Client: My starting design is a 64-residue minibinder: MTYREKFEKELEKIAKKYGVKISILAMSALGYYLPKVTGNYDKLSDEDKEEVEEELEKVAEKYR
Its target is a cupin from Alteromonadaceae: MLNQDYSKAVTIFTAKQPYEPSPATHVWRKKLEREQAEAGRATSIVRYDPGASFATHQHPHGEEILVLEGVFSDASGDYPAGSYIRNPAGTEHAPWSREGCELLVKLCYFQPGDLQTVRINTAKAGWHQGHAREHKVLPLHQFNGQITELVWLGEGHCWRPVIPAGGLEMLVIEGTLQHSQTLLPAGTWLRCPQALCDRFDVVTGPARLFVKTGHLPMETK

The predicted pose of the binder on its target:
Amino acid sequence: MLNQDYSKAVTIFTAKQPYEPSPATHVWRKKLEREQAEAGRATSIVRYDPGASFATHQHPHGEEILVLEGVFSDASGDYPAGSYIRNPAGTEHAPWSREGCELLVKLCYFQPGDLQTVRINTAKAGWHQGHAREHKVLPLHQFNGQITELVWLGEGHCWRPVIPAGGLEMLVIEGTLQHSQTLLPAGTWLRCPQALCDRFDVVTGPARLFVKTGHLPMETK
Amino acid sequence: MTYREKFEKELEKIAKKYGVKISILAMSALGYYLPKVTGNYDKLSDEDKEEVEEELEKVAEKYR
Repeated sequence: MLNQDYSKAVTIFTAKQPYEPSPATHVWRKKLEREQAEAGRATSIVRYDPGASFATHQHPHGEEILVLEGVFSDASGDYPAGSYIRNPAGTEHAPWSREGCELLVKLCYFQPGDLQTVRINTAKAGWHQGHAREHKVLPLHQFNGQITELVWLGEGHCWRPVIPAGGLEMLVIEGTLQHSQTLLPAGTWLRCPQALCDRFDVVTGPARLFVKTGHLPMETK
Repeated sequence: MTYREKFEKELEKIAKKYGVKISILAMSALGYYLPKVTGNYDKLSDEDKEEVEEELEKVAEKYR
């Protein structure tokens, strides 16, 4: 079990983490959060070495993938950096990476009834204007109060996200944010419950973020 | 010894202990494998069935 107290804010500078091996020889992980058991939630940064392939595998509880670098491939196509993938429960594929890749992988966050397969190349998708000139949003998926999106923030912008009861998670893909006295450079993974994070300043912009809200297990009463 | 070889050796120890065959199934883009008994399971007592499943869960979690 790793970082399983969802009432606490967690910050991990993933650029400083070593990759750890997996049972798939050319697949490496940086573990960020992990519940116990097969159906437990898990979030990791994953590297496929050049030429890596992985056997046909199932997604019994669903998986989400954001391609951070390189190209991730399966029988349905090639997914360059910026690609967002959702594989619902009960699907399977055999992925490979000819030149290698780095991924954000999230397992078991699917709500019941969330059965949509998603394939978005965000490098080709349009951004929507946010609440300020320096704030843009690229929607990736939403279901039942969970919202997943990319967020773009202009240099010098003060960002005050609306954080629901199911909390906020983000990965800094590009740029550097600051929260209080802590710099959050590219590669920073952050998770916080509602009310613990109120403001992020863009120190080096533009910043590009993967943001998920409303997905953390929270007691309703 | 590689991480994969360590994983396989732990499964072999369980297979020998209970006289069963164990196969591995790839699960997710994390490079995770789920071990399953694929032979001689029905020859085990109810107690041994429970024990082998518990031991497999521990190995699976260790390498997940």
How does the design sit?

Consultant: Binder Y3, R4 and F7, on the first helix, gather around target P23. The binder's second strand pairs with the backbone of target Q58, and the following loop reaches target Y48, E63 and V105. Its C-terminal end lies by target R29 and R34. All structures and binding changes here are computed predictions, unconfirmed by measurement.

Client: Binder R4 rests on target P23 and hydrogen-bonds to its backbone. True or false: R4L changes binding very little.

Consultant: False; predicted binding deteriorates sharply, and no reliable pose emerges. Leucine's side chain cannot make that hydrogen bond, which may help anchor the helix.

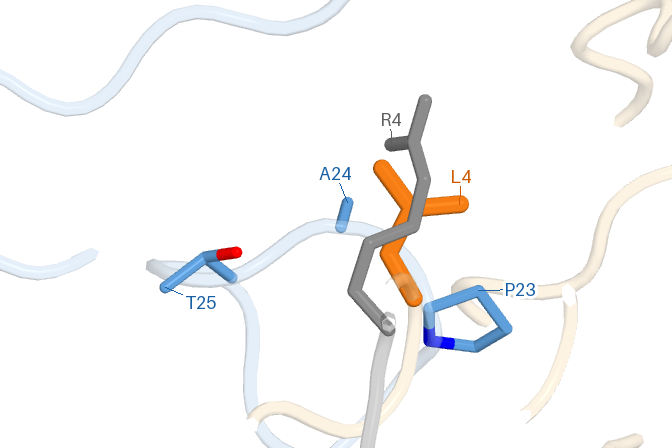
R4L overlaid on the earlier pose, with the old side chain gray, the new one orange and target P23, A24 and T25 blue. The close-ups each come from a single predicted structure, whose polar contacts are dashed; the text goes by what most predictions agree on, which may be fewer bonds.

Client: Binder Y3 lies against target P21, S22 and P23, while binder K36, on the fourth strand, has no steady contact. Is the binder improved by Y3R/K36F?

Consultant: It appears not; predicted binding worsens greatly, with no dependable placement. Losing a ring against the prolines may matter, but neither substitution is tried alone.

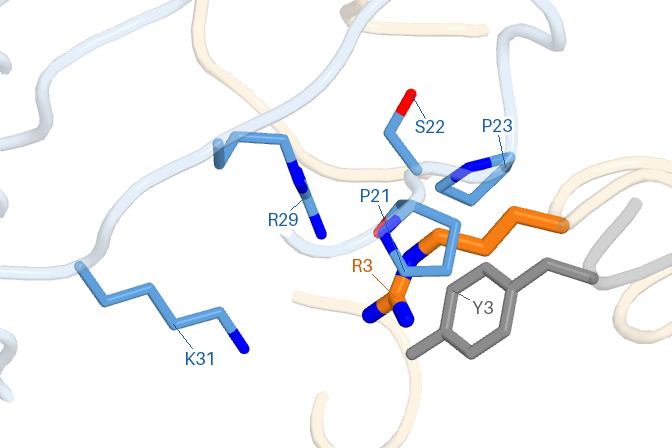
Y3R overlaid on the earlier pose, near target P21, S22 and P23.

Client: Returning to binder R4 and its hold on target P23, is binding worse or better with R4I?

Consultant: Far worse, by prediction, and again the pose is uncertain. Both hydrophobic replacements fare badly, suggesting that arginine's reach or hydrogen bonding matters.

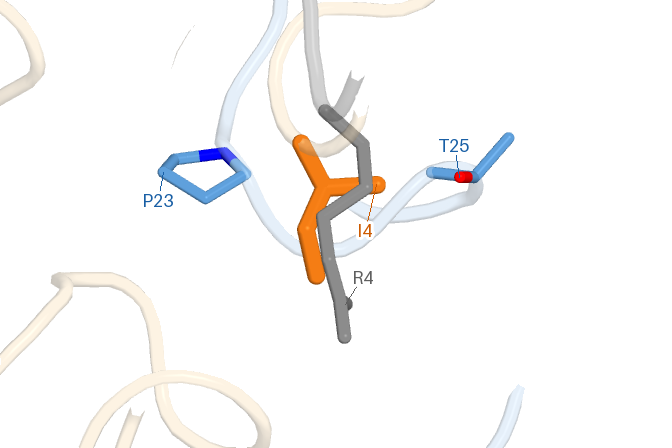
R4I overlaid on the earlier pose, near target P23 and T25.

Client: Binder L34, on the third strand, touches target E38. True or false: L34S changes binding very little.

Consultant: False; predicted binding improves greatly, and this variant becomes the baseline. Serine hydrogen-bonds to target E38, and a hydroxyl probably suits that carboxylate better than a hydrocarbon does. Binder G31 also gains a backbone bond with target A24, though binder A26 loses one with target Q58.

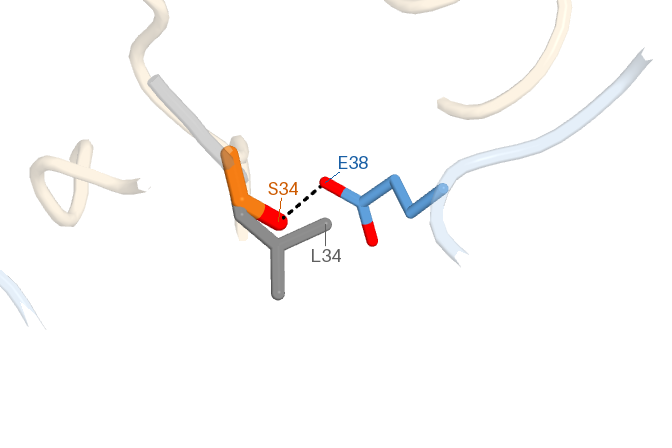
L34S beside target E38.

Client: In the loop, binder L30 contacts target V105 and L107, and its backbone bonds to target R29. Is the binder improved by L30D?

Consultant: It appears so in the prediction, and the substitution is kept. Aspartate retains the backbone bond, lies against target R29 and forms a salt bridge with target R34. Matching the nearby positive charge seems worth more than leucine's hydrophobic contacts.

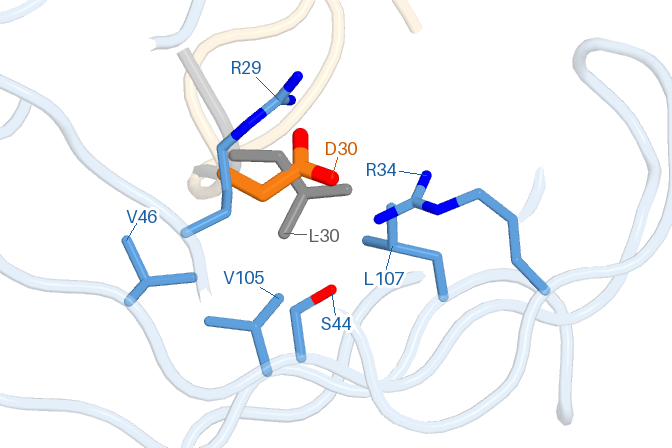
L30D among target R29, R34, V105 and L107.

Client: Binder Y3 covers target P21, S22 and P23. Is binding worse or better with Y3F?

Consultant: Neither; predicted binding is about unchanged, so tyrosine stays. Phenylalanine touches the same residues, suggesting that the hydroxyl is dispensable.

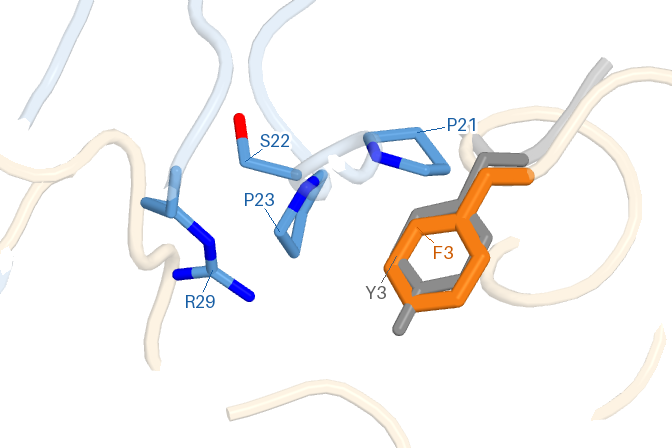
Y3F against target P21, S22 and P23.

Client: Binder Y32, on the third strand, touches and hydrogen-bonds to target E38. Binder E61, on the second helix, touches target Q36 and bonds to the backbone of target A37. True or false: Y32S/E61S changes binding very little.

Consultant: False; computed binding improves, and both join the baseline. Binder S32 only grazes target P23, R29 and L107, while binder S61 keeps the bond to target A37 and rests against it. Binder L25 gains a backbone bond with target Q58. Smaller side chains may let the binder settle differently, but neither earns the credit alone.

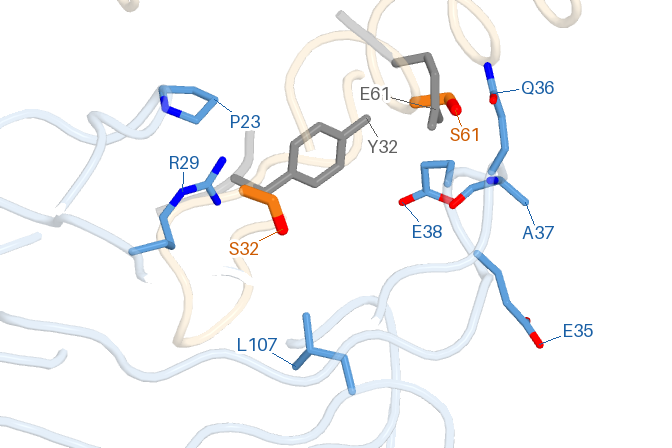
Y32S/E61S with target P23, R29, Q36, A37 and E38.

Client: Binder M27, on the second strand, nestles against target A24, F54 and H57 and pairs with the backbone of target Q58. Is the binder improved by M27N?

Consultant: It appears not; predicted binding worsens. Asparagine keeps the pairing and touches target F54 and T56, but leaves A24 and H57. The longer, nonpolar methionine probably fills this space better.

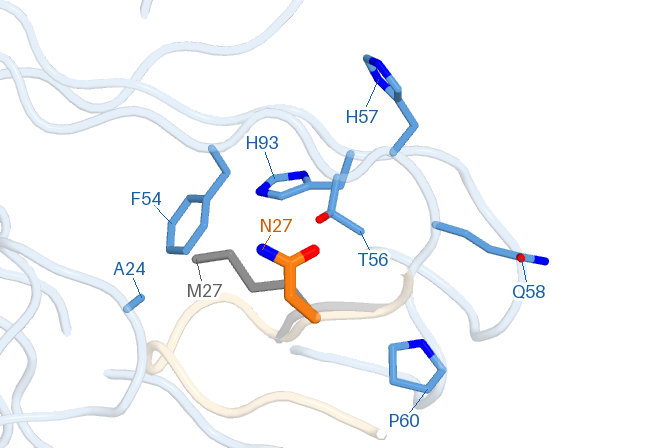
M27N near target A24, F54, T56, H57 and Q58.

Client: Binder E57, on the second helix, bonds to the backbone of target E38 and sits close to its like charge. Is binding worse or better with E57H?

Consultant: Neither, as modelled, so the baseline stands. Histidine hydrogen-bonds to target E38, and relief from repulsion may merely offset the contacts given up.

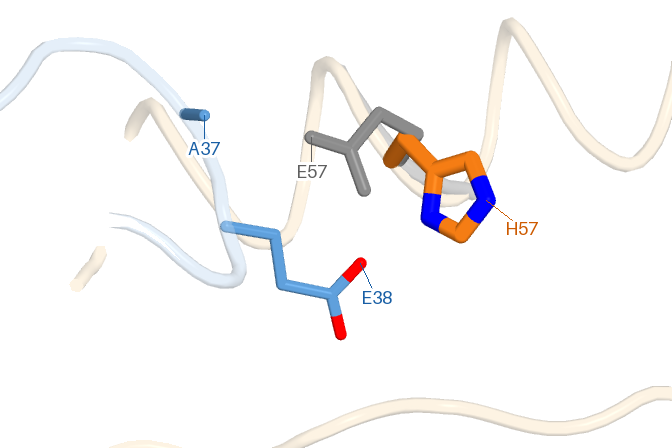
E57H beside target A37 and E38.

Client: Binder D30 now forms salt bridges with target R29 and R34. True or false: D30Y changes binding very little.

Consultant: False; predicted binding deteriorates severely, leaving no trustworthy pose. Tyrosine is bulky and, like the earlier leucine, uncharged, so this site seems to prefer a small acid.

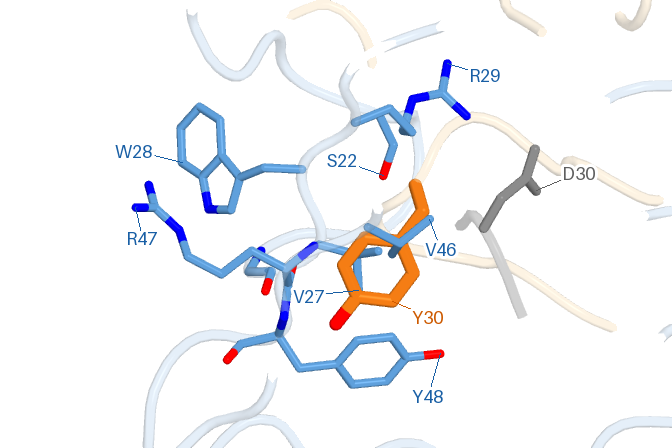
D30Y overlaid on the earlier pose, near target V27, R29, V46 and Y48.

Client: Binder S32 brushes target P23, R29 and L107, and binder S61 bonds to target A37. Is the binder improved by S32D/S61E?

Consultant: It appears not; modelled binding worsens, although binder D32 forms salt bridges with target R29 and R34, and binder E61 again touches target Q36. The backbone bond between binder L25 and target Q58 disappears, along with some nearby packing, which may outweigh the new bridges.

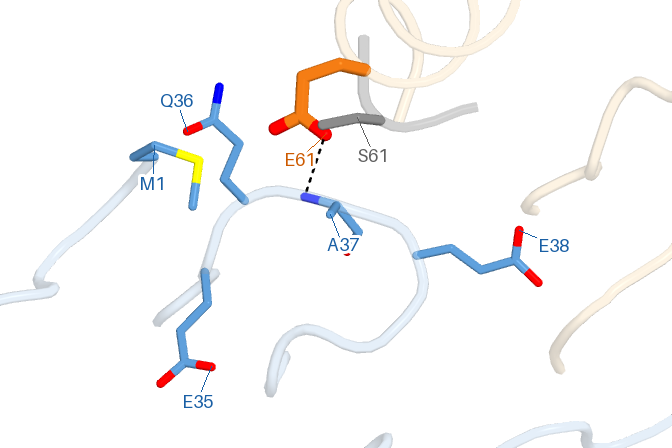
S61E beside target E35, Q36, A37 and E38.

Client: Binder M27 offers both side-chain packing and backbone pairing with target Q58. Is binding worse or better with M27P?

Consultant: Much worse, the prediction says. Proline still touches target A24 and F54, but the pairing is gone, plausibly because proline has no amide hydrogen. Farther away, binder R4 loses its bond to target P23.

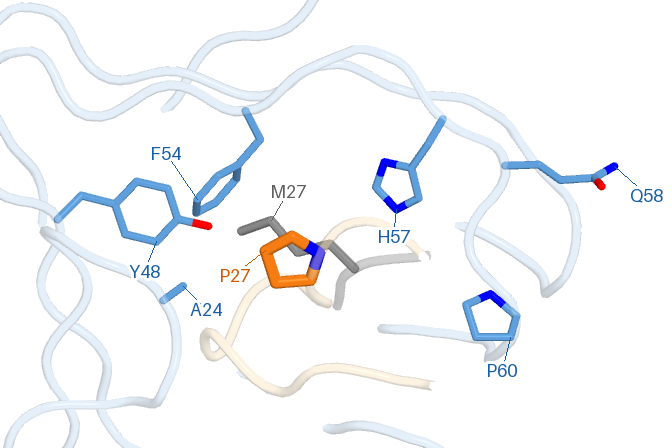
M27P near target A24, F54, H57 and Q58.

Client: In the loop, binder A29 touches target I65 and V105, and its backbone bonds to target Y48 and E63. True or false: A29M changes binding very little.

Consultant: True, as predicted, so alanine stays. Methionine keeps those interactions and adds packing against target Y48, E63, F72 and P95. There seems to be room, but the contacts don't explain why filling it brings no gain.

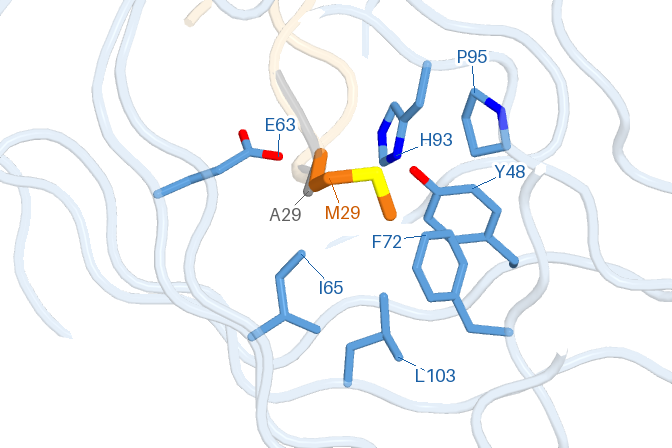
A29M among target Y48, E63, I65, F72 and P95.

Client: Binder G31, on the third strand, pairs with the backbone of target A24. Is the binder improved by G31Q?

Consultant: It appears not; computed binding is far worse, with no convincing pose. Such a close backbone approach may leave no room for a side chain, or may need glycine's flexibility.

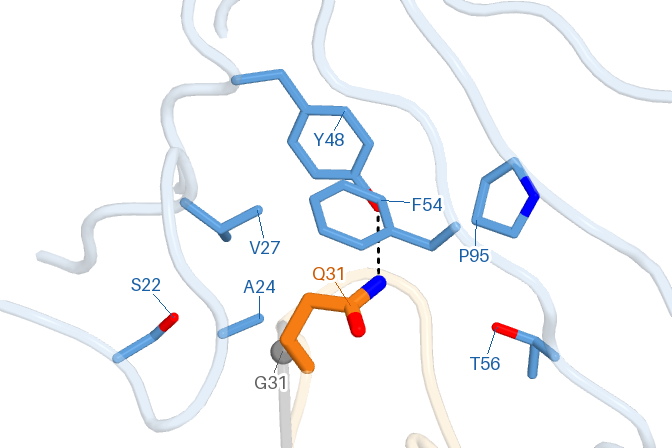
G31Q with target S22, A24, V27 and F54.

Client: Back to binder S32, in light contact with target P23, R29 and L107. Is binding worse or better with S32D alone?

Consultant: Far worse, by prediction. Here aspartate only skims target R29 and F54, without salt bridges. Both variants carrying it lose the bond between binder L25 and target Q58, so an acid here may disturb how the neighboring strand sits.

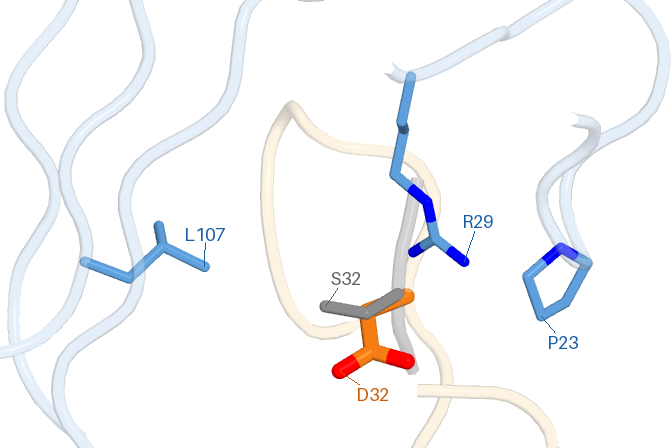
S32D near target P23, R29 and L107.

Client: Binder Y33, on the third strand, leans on target P23 and A24. True or false: Y33M changes binding very little.

Consultant: True in the model, and the baseline is retained. Methionine covers the same residues, suggesting that nonpolar contact matters more here than the ring itself.

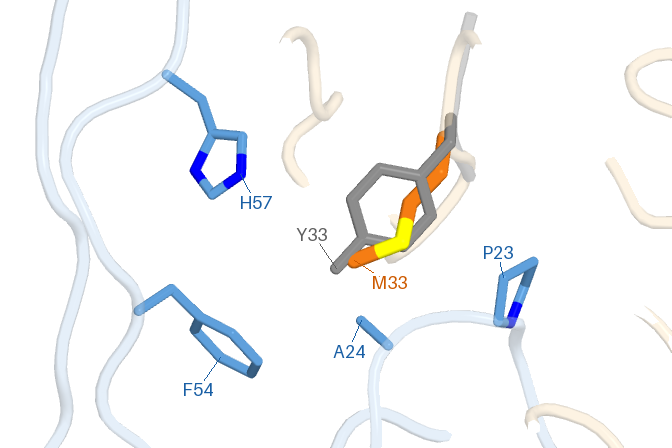
Y33M with target P23, A24, F54 and H57.

Client: Binder Y63, on the second helix, bonds to target R29 through its backbone. Is the binder improved by Y63Q?

Consultant: It appears not; predicted binding falls steeply. Glutamine keeps that bond and touches target P23, but binder D30 and R64 lose their backbone bonds to target R29. Tyrosine may help hold those parts of the binder in position.

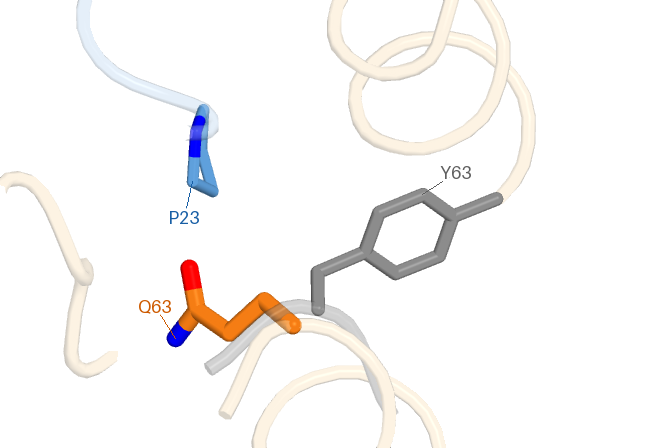
Y63Q beside target P23.

Client: Which design comes out best overall?

Consultant: The one with L30D/Y32S/L34S/E61S, predicted to bind far better than the start: MTYREKFEKELEKIAKKYGVKISILAMSADGSYSPKVTGNYDKLSDEDKEEVEEELEKVASKYR

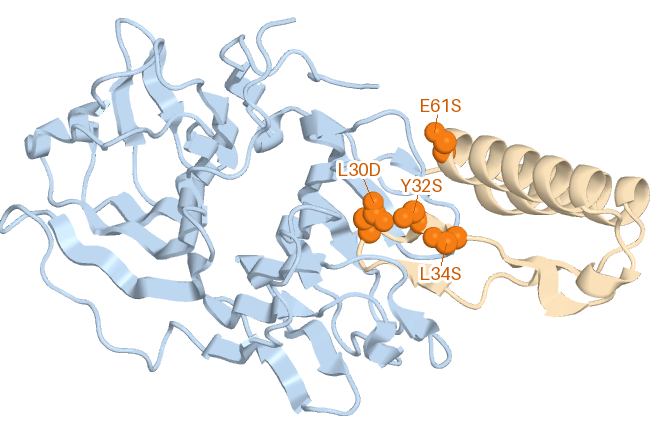
The whole final complex, with the target pale blue, the binder pale orange and side chains that differ from the start as orange spheres.

Client: What does this target want from a binder?

Consultant: The predictions favor a small acid at binder position 30, facing target R29 and R34, and a small hydrogen-bonding side chain at 34, facing target E38. Serines at binder 32 and 61 are favored as a pair. They also favor keeping binder R4 against target P23, M27 packed and paired with target Q58, G31 close to target A24, and tyrosine at 63.

Binder positions 3, 29, 33 and 57 tolerate phenylalanine, methionine, methionine and histidine respectively, without predicted gain. The substitutions to avoid on the binder are aliphatic residues at 4, asparagine or proline at 27, bulk at 30 or 31, aspartate at 32 and glutamine at 63.